Scientist: The target is a Next to BRCA1 central domain-containing protein from a marine sediment metagenome, and the sequence may be only one domain of it. The binder is a nanobody, numbered straight along the chain, as is the target.
Target: MSIENMKVTWLTDDTIRACATFRDYEEELTDPPTQLITYYDPEGLAHGTASHGTMNPGSISLGHWCNDFPIPAAGPTGDWKLSWRVTYTAGGGTFPVREIAHFKVADP
Starting nanobody: EVQLLESGGGLVQAGDSLRLSCAASGRTDSLNEMGWFRQAPGKEREFVAAIDLKRESTYYADSVKGRFTISRDNAKNTVYLQMNSLKPEDTAIYYCAADEDFVADNPEWFEYLDYWGQGTQVTVSS

Predicted starting complex, target first:
């Protein structure tokens, strides 16, 4: 899993699009069977979550997924993060993996 | 990491009550969710109850709503499962689980929670 280029800084009331590319053990594009993405504010409070079936826009193409998250107009501002989790099939087993991306939220 | 230790299991009769405890130790400040799962002989593990450790909202399986209550103590390192009006169908090994993410509305992810206890046996005789 590779989380694609995100802006380092976003504004309150913006919509963040986070995207990731998924490849199997042989470097081929693949769709993960299960996903969870959660957005956390600077105090560690979750502000949104989406799963494989509720991501929007979701699948852009094979192995390429995005989720749009509207940042609350009220903030808070500061250092936010997202946690993107998927299951990954390799060697006859299914394994969860997690990637963390950090971003800043500021007032306009 | 985080370690989870369940206690309070035992043998009771139908209609009785029992309280399970789960003590968390280690890096517990990283947790966003704690909950309970159970597995009866010959069945798959199923969700019972969970609590959001930040907002303190609670979630229950339909089969236990109104009978079971999840709560936590003020130290925020222990969660409880109060089980009332127990039935033989509640017989199972009960597992405490915890996760660094908030998962509660996403049942497809319950199998992949970060931390699990060893389980405590609850047996309800008729």
């Amino acid at each position: 899993m590779s989380i694609e280029n995100m802006k380092v800084t976003w504004l309150t009331d913006d919509t963040i699009r986070a995207c990731a590319t998924f490849r199997d053990y042989e470097e081929e594009l693949t769709d993960p069977p299960t996903q969870l993405i959660t957005y956390y504010d600077p105090e560690g409070l979750a502000h949104g979550t989406a799963s494989h079936g509720t991501m929007n826009p979701g699948s852009i193409s094979l192995g390429h997924w995005c989720n749009d998250f509207p940042i609350p107009a009220a903030g808070p501002t500061g250092d936010w993060k997202l946690s993107w989790r998927v299951t990954y099939t390799a060697g006859g087993g299914t394994f969860p993996v997690r990637e963390i991306a950090h971003f800043k939220v500021a007032d306009p | 990491e985080v370690q989870l230790l369940e206690s309070g299991g035992g043998l009771v009769q139908a209609g009785d009550s029992l309280r399970l405890s789960c003590a968390a130790s280690g890096r517990t400040d990283s947790l966003n969710e704690m909950g309970w799962f159970r597995q009866a002989p010959g069945k798959e593990r199923e969700f019972v109850a969970a609590i959001d450790l930040k907002r303190e909202s609670t979630y229950y399986a339909d089969s236990v709503k109104g009978r079971f209550t999840i709560s936590r103590d003020n130290a925020k390192n222990t969660v409880y499962l109060q089980m009332n009006s127990l039935k033989p169908e509640d017989t199972a090994i009960y597992y405490c689980a915890a996760d660094e993410d908030f998962v509660a509305d996403n049942p497809e992810w319950f199998e992949y929670l970060d931390y699990w206890g060893q389980g405590t046996q609850v047996t309800v005789s008729s």
Which part of the target does it sit on?

Colleague: Mostly strands: T34, Q35, L36, T38, Y40, H47, T49, S51, S83, R85, V86, T87, T94, P96 and R98, plus G44, L45 and A46 in loops. That surface mixes greasy patches, hydroxyls and two positive charges, R85 and R98. Everything here about structure or binding is computed, and none of it has been measured. The template is the best design so far, and a swap stays only if it is predicted to improve on it.

Scientist: First round: R55K in CDR2 with D101F and E108D in CDR3. Would they disrupt binding?

Colleague: Yes, a large loss of binding is predicted. In the template, R55 packs against target L45 and its side chain hydrogen-bonds to the backbone of A46. D101 hydrogen-bonds to Y40 and S83 and forms salt bridges with R85 and R98. The E108 side chain hydrogen-bonds to the backbone of H52. The model can't place the variant reliably, so its new contacts are unreadable. Phenylalanine has no charge to offer the two arginines, which may contribute, but three swaps came together and none can be blamed alone.

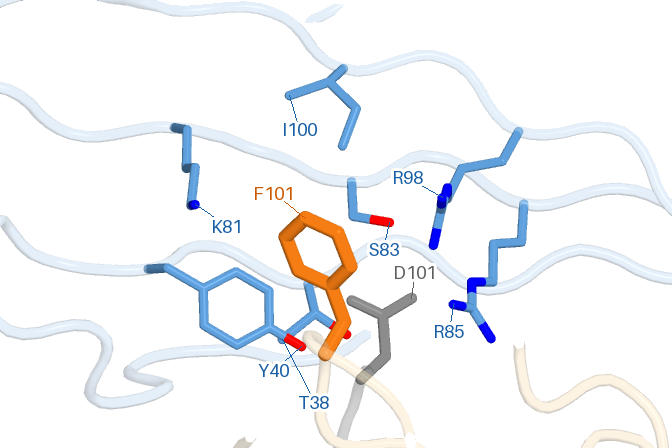
D101F beside target residues Y40, S83, R85 and R98, with the old side chain in gray, the new one in orange and the target's residues in blue. Only one of the repeated predictions is pictured each time, with dashes for its possible hydrogen bonds; a bond that most other predictions lack is treated as absent in the text.

Scientist: What does D114Y, also in CDR3, do to the strength of the complex?

Colleague: It weakens it, according to the prediction. D114 has salt bridges with R85 and R98. Y114 instead packs on R85 and P96, and its side chain hydrogen-bonds to the backbone of P96 and R98. Nearby, the backbone of F102 loses its hydrogen bond to Y40, and W109 loses its contact with P96. The tyrosine's bulk may be what fits poorly.

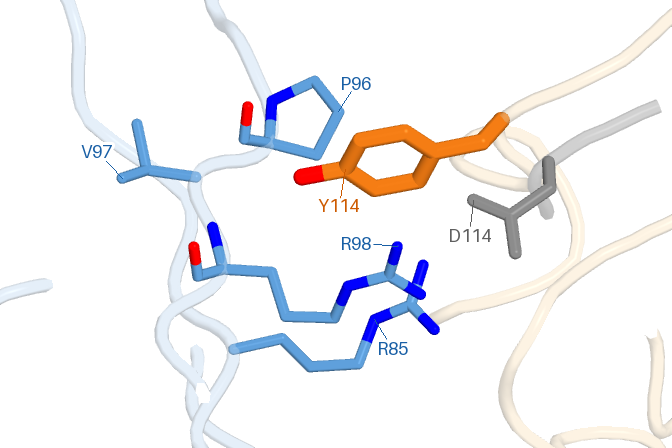
D114Y beside target residues R85, P96, V97 and R98.

Scientist: N32G, in CDR1: good idea or bad idea for binding?

Colleague: Bad idea, by the model's reckoning; binding drops. N32 makes only slight contact with Y40 and G44, and G32 makes none that lasts. D99 in CDR3 also loses its salt bridge with R98, while V103 gains packing on L36. Glycine has no side chain to offer, so even that small polar contact may have been worth something.

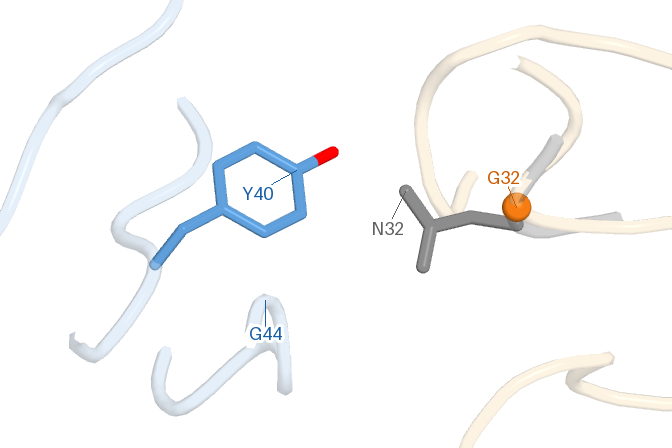
N32G beside target residues Y40 and G44.

Scientist: Back to position 114. Would D114A disrupt binding?

Colleague: No, predicted binding looks undisturbed. A114 touches nothing steadily, so both salt bridges from this position are gone. D99 loses R98, the F102 backbone loses Y40, and W109 loses P96, while V103 picks up L36. R85 still has acids at 99 and 101 to pair with, which may be why the charge at 114 can be spared. That also leaves bulk as the likelier problem with D114Y.

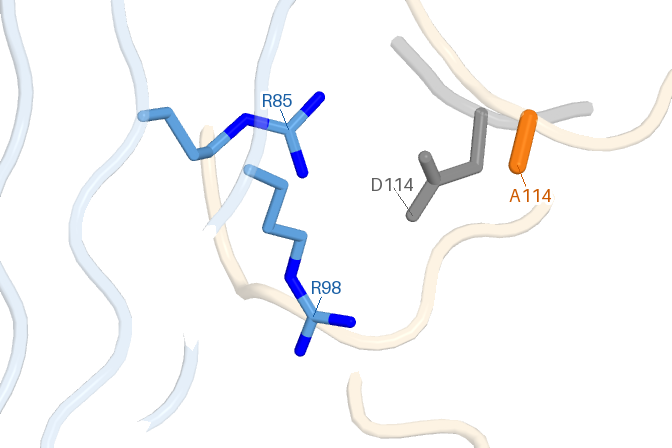
D114A beside target residues R85 and R98.

Scientist: What does D101E do to the strength of the complex?

Colleague: It is predicted to weaken it, even though glutamate keeps every contact aspartate had: the hydrogen bonds to Y40 and S83, the packing on Y40, and the salt bridges with R85 and R98. The losses are around it. K54 comes off L45, the F102 backbone loses Y40, and W109 loses T34. Glutamate's extra length may be unsettling its neighbours.

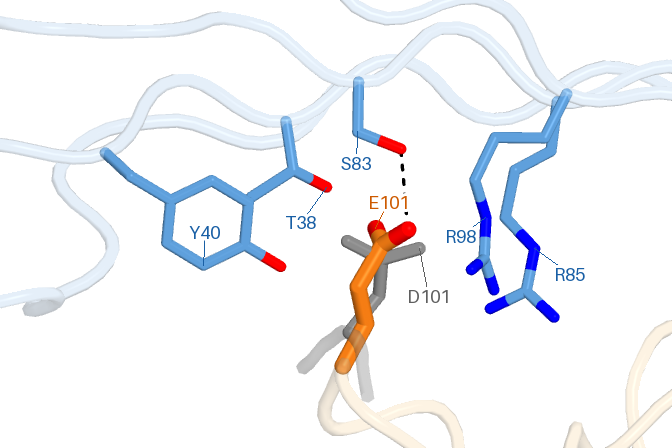
D101E beside target residues T38, Y40, S83, R85 and R98.

Scientist: N32F, R55E and D99Q together: good or bad for binding?

Colleague: Bad, with a large predicted drop. The template has N32 lightly against Y40 and G44, R55 on L45 and the backbone of A46, and D99 in salt bridges with R85 and R98. No trustworthy placement emerges for the variant. Glutamine is neutral and can't form D99's salt bridges, but the round doesn't separate the three swaps.

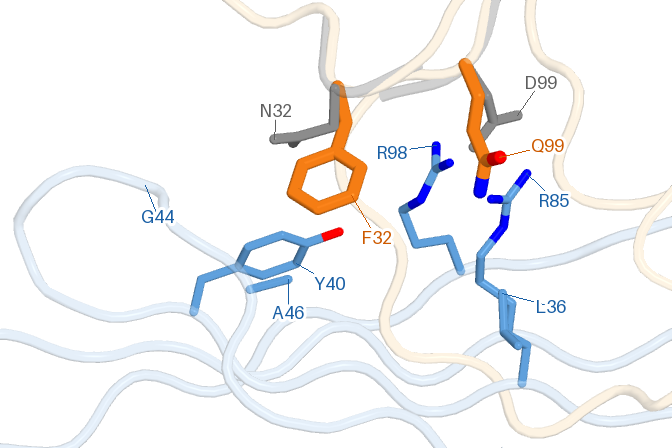
N32F and D99Q, laid onto the earlier design's pose, beside target residues including Y40, G44, R85 and R98.

Scientist: Would R55A alone disrupt binding?

Colleague: No, binding is expected to hold steady. A55 just grazes L45, and the hydrogen bond to the backbone of A46 disappears. K54 also leaves L45, while E108 gains packing on S51. Alanine is too small and nonpolar to replace what arginine did, so those contacts seem to add little here.

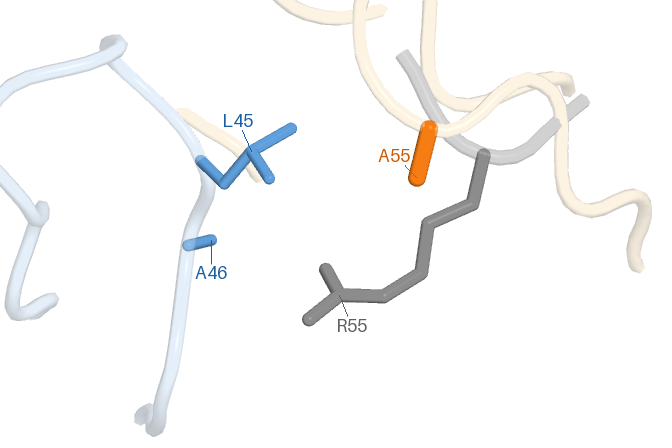
R55A beside target residues L45 and A46.

Scientist: What does W109Y, in CDR3, do to the strength of the complex?

Colleague: The prediction is a weaker complex. W109 packs across T34, Q35, L36, R85, V86, T87 and P96. Y109 keeps the first five and adds a side-chain hydrogen bond to the backbone of R85, but it loses T87 and P96. Tyrosine is smaller, so it probably covers too little of this surface.

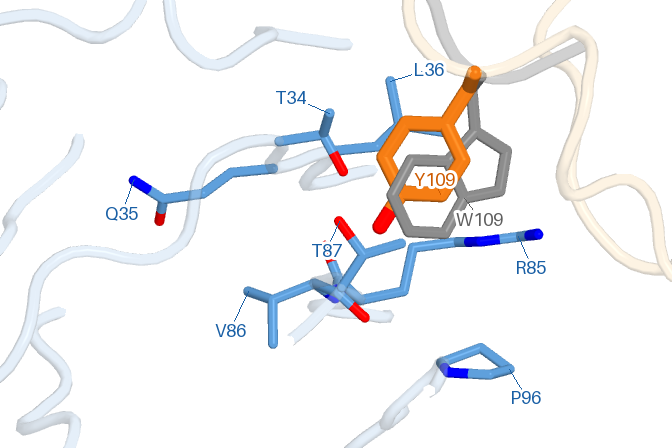
W109Y beside target residues T34, Q35, L36, R85, V86, T87 and P96.

Scientist: D101P, F102E and W109D as a set: good idea or bad idea?

Colleague: Bad idea; predicted binding falls a long way. The set replaces D101, with its links to Y40, S83, R85 and R98; F102, whose backbone hydrogen-bonds to Y40; and W109, with its broad packing. The variant's position can't be modelled with any certainty. Aspartate is a small, charged stand-in for tryptophan on a greasy patch, though the other two swaps may matter as much.

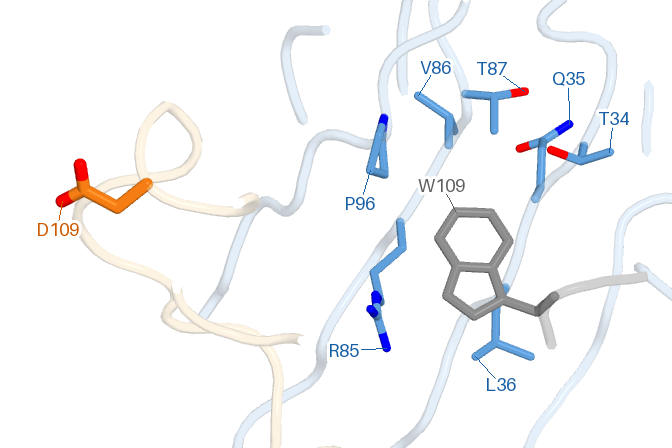
W109D, laid onto the earlier design's pose, beside target residues including L36, R85, V86 and P96.

Scientist: Would D101N disrupt binding?

Colleague: Yes, and the predicted loss is large. Asparagine is close to aspartate in size but neutral, so it can't form salt bridges with R85 and R98. That is probably the main problem, though the model gives no reliable view of N101's own contacts.

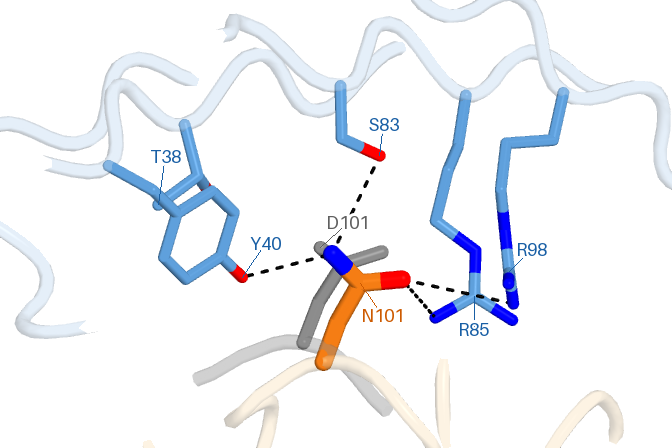
D101N beside target residues T38, Y40, S83, R85 and R98.

Scientist: What does F102V do to the strength of the complex?

Colleague: It strengthens it, by prediction, so V102 goes into the template. F102 has one listed contact, its backbone hydrogen bond to Y40. With valine, the backbone bonds to both T38 and Y40, and the side chain packs on A46. R55 gains a hydrogen bond to H47 and V103 gains L36, while K54 loses L45. A smaller greasy side chain may simply fit better beside A46.

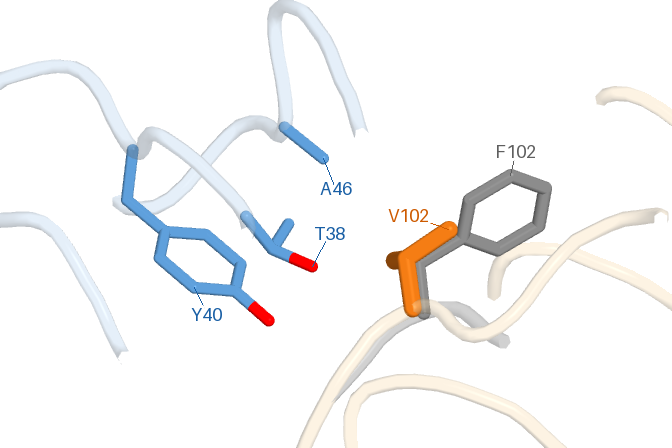
F102V beside target residues T38, Y40 and A46.

Scientist: On that new template, N106R, Y112D and D114Y, all in CDR3: good or bad for binding?

Colleague: Bad; binding is predicted to drop. N106 packs on L36 and S51 and hydrogen-bonds to T49 and S51, whereas R106 only brushes S51 and T54. D112 keeps Y112's packing on T87. Y114 finds no steady contact in place of D114's salt bridges, and W109 loses V86, T87 and P96. Arginine may be too large where asparagine sat, but the swaps can't be told apart.

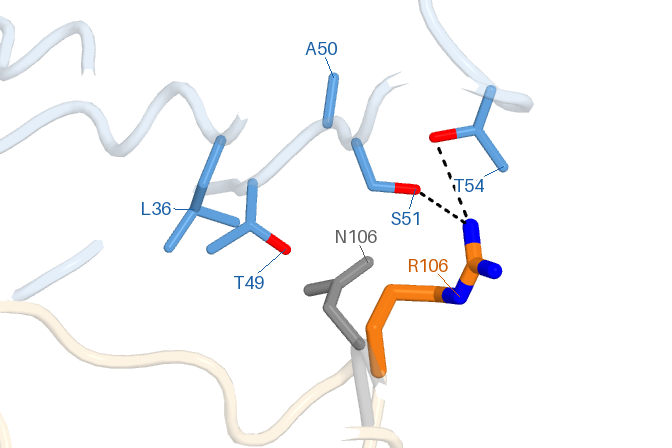
N106R beside target residues L36, T49, A50, S51 and T54.

Scientist: Would V103T, E108L and Y112F together disrupt binding?

Colleague: Yes, some binding is lost in the prediction. T103 still packs on L36. E108 had packed on S51 and hydrogen-bonded to it and to the backbone of H52; L108 has no steady contact. F112 spreads from T87 onto T34, Q35, L36, R85 and V86, with a backbone hydrogen bond to R85, but W109 gives up T34, Q35 and L36. Leucine's side chain can't hydrogen-bond, which makes E108L a suspect, not a proven cause.

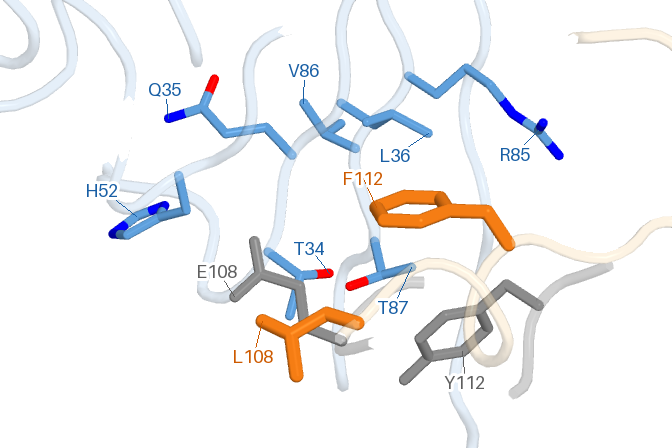
Y112F and E108L beside target residues including T34, L36, H52, R85 and T87.

Scientist: What does Y112F do on its own?

Colleague: Nothing notable, as far as the model can tell. Y112 packs on T87; F112 packs on T87 plus T34 and T94. The only thing removed is a hydroxyl, and it seems dispensable.

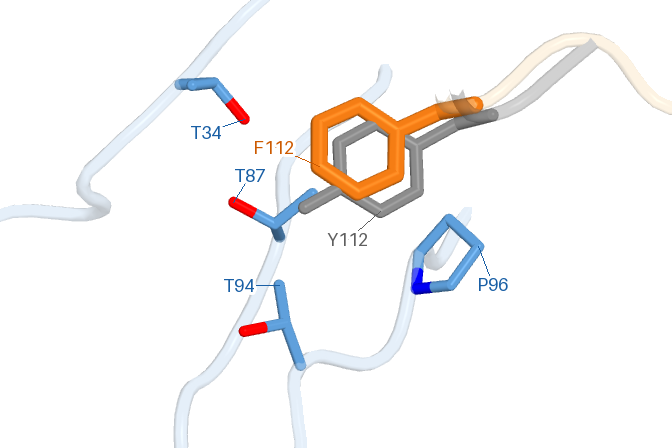
Y112F beside target residues T34, T87, T94 and P96.

Scientist: D52N in CDR2 with D101V and V102R in CDR3: good idea or bad idea?

Colleague: Bad idea, with a steep predicted fall in binding. D52 makes slight contact with A46. D101 holds Y40, S83, R85 and R98, and V102 packs on A46 while its backbone bonds to T38 and Y40. The variant has no dependable placement. Valine at 101 carries no charge for the arginines, a plausible part of the loss, but not one this round isolates.

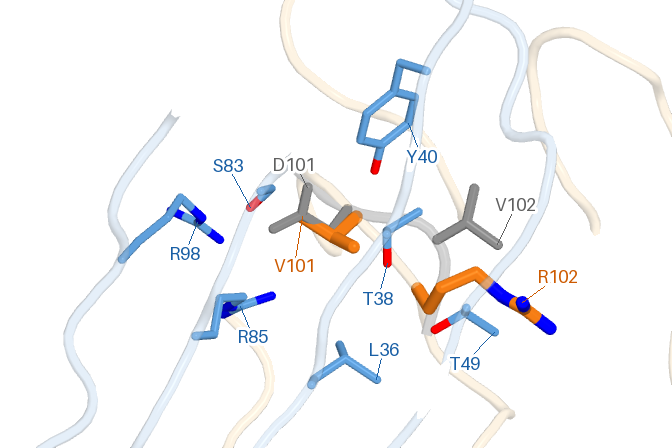
D101V and V102R, laid onto the earlier design's pose, beside target residues including T38, Y40, R85 and R98.

Scientist: Would R55T, N106K and W109D disrupt binding?

Colleague: Yes, severely, if the prediction holds. T55 grazes L45 and loses R55's hydrogen bonds to H47 and the backbone of A46. K106 packs on L36, T49, A50 and S51 but lacks N106's hydrogen bonds. D109 lightly touches T34, Q35, L36 and S51, far less than W109 covered. The whole binder shifts, and the V102 backbone loses T38. Losing the large aromatic ring likely hurts, though its share is unknown.

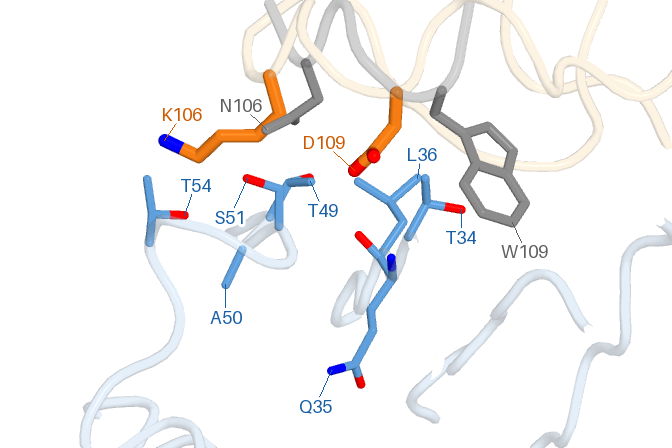
W109D and N106K beside target residues including T34, L36, T49 and S51.

Scientist: What do N32Q, E56G in CDR2 and Y112F do together?

Colleague: They are predicted to strengthen the complex, and all three join the template. Q32 packs on Y40, and its side chain hydrogen-bonds to the backbone of G44, where N32 made only slight contact. Position 56 touches nothing before or after. F112 adds T94 and P96 to T87, plus a backbone hydrogen bond to R85. K54 regains L45, while R55 loses H47, E100 loses a salt bridge with R98, and the V102 backbone loses T38. Glutamine's longer polar side chain may help, but Y112F alone was neutral and the other two were never tried singly, so the credit stays shared.

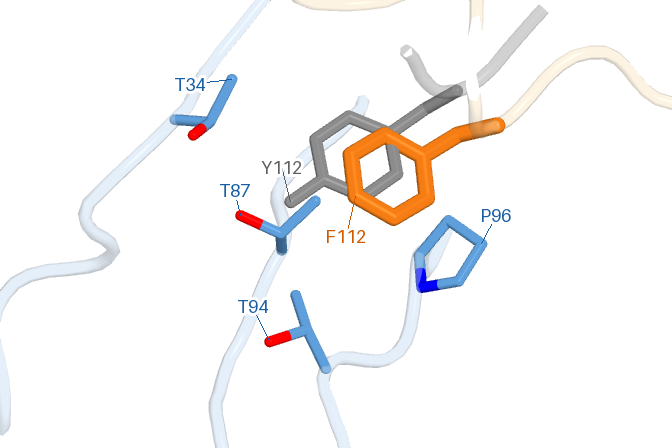
Y112F beside target residues T34, T87, T94 and P96.

Scientist: V103T alone, on this template: good or bad for binding?

Colleague: Neither, really; predicted binding holds steady. Valine and threonine both just graze L36 and R85, and K54 loses L45. The two side chains are similar in size, so little changes.

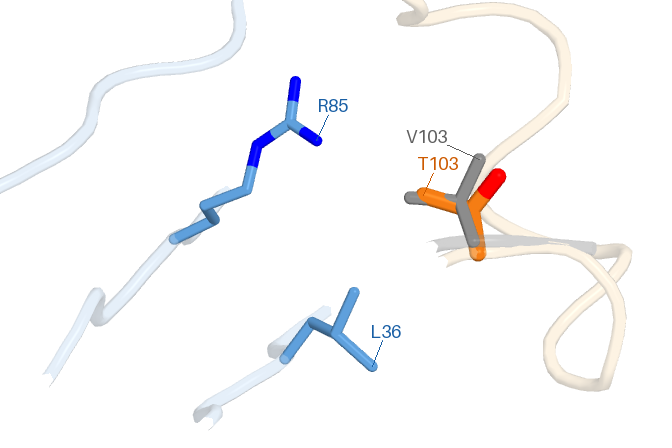
V103T beside target residues L36 and R85.

Scientist: Would E33M in CDR1, with V103T and E108L, disrupt binding?

Colleague: Yes, a large loss is predicted. Position 33 has no steady contact either way, and T103 now packs on L36. E108 packs on T34 in this template, and L108 on nothing. F112 gains T34, R85 and V86, but K54 loses L45, N106 loses L36 and W109 loses T34. V103T alone was neutral, so suspicion falls on E33M, E108L or the combination. The contacts don't account for so large a drop.

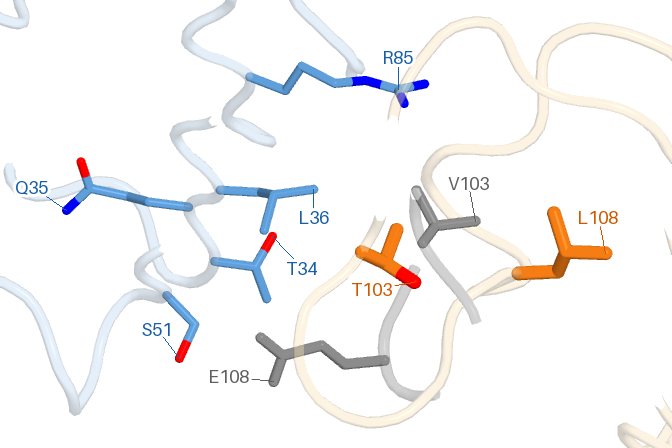
V103T and E108L beside target residues T34, Q35, L36, S51 and R85.

Scientist: Which design comes out best overall?

Colleague: The template carrying N32Q, E56G, F102V and Y112F, predicted to bind far better than the starting nanobody.
Best design: EVQLLESGGGLVQAGDSLRLSCAASGRTDSLQEMGWFRQAPGKEREFVAAIDLKRGSTYYADSVKGRFTISRDNAKNTVYLQMNSLKPEDTAIYYCAADEDVVADNPEWFEFLDYWGQGTQVTVSS

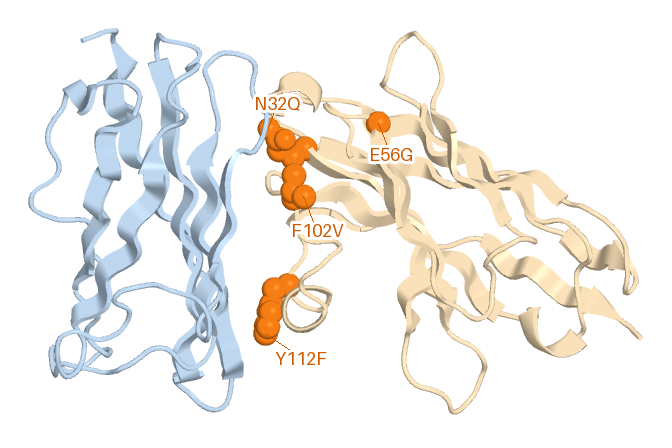
The whole final complex, with the target in pale blue, the binder in pale orange, and the side chains that differ from the start as orange spheres.

Scientist: So what does this target want from a binder?

Colleague: The predictions favor an acid facing R85 and R98, above all aspartate at 101: glutamate is weaker there, and neutral asparagine much weaker. D99 makes the same salt bridges, but was only changed within a losing set. The acid at 114 looks expendable, since alanine is tolerated, but tyrosine is not.

They also favor a broad aromatic at 109, over the patch from T34 to L36 and R85 to T87. Tyrosine there is weaker, and aspartate appears only in sets that fail badly. Position 112 takes either tyrosine or phenylalanine. Position 102 suits a small greasy residue beside A46; glutamate and arginine there appear only in losing sets.

At 32, a polar side chain that reaches Y40 and G44 looks useful: glycine is worse, and glutamine belongs to a winning set, though its own share is unproven. Keeping N106 and E108 is the cautious choice, because their replacements appear only in losing combinations. R55 tolerates alanine and V103 tolerates threonine, so neither seems to carry much alone. What to avoid, then, is neutralizing 101, shrinking the ring at 109, or putting bulk at 114.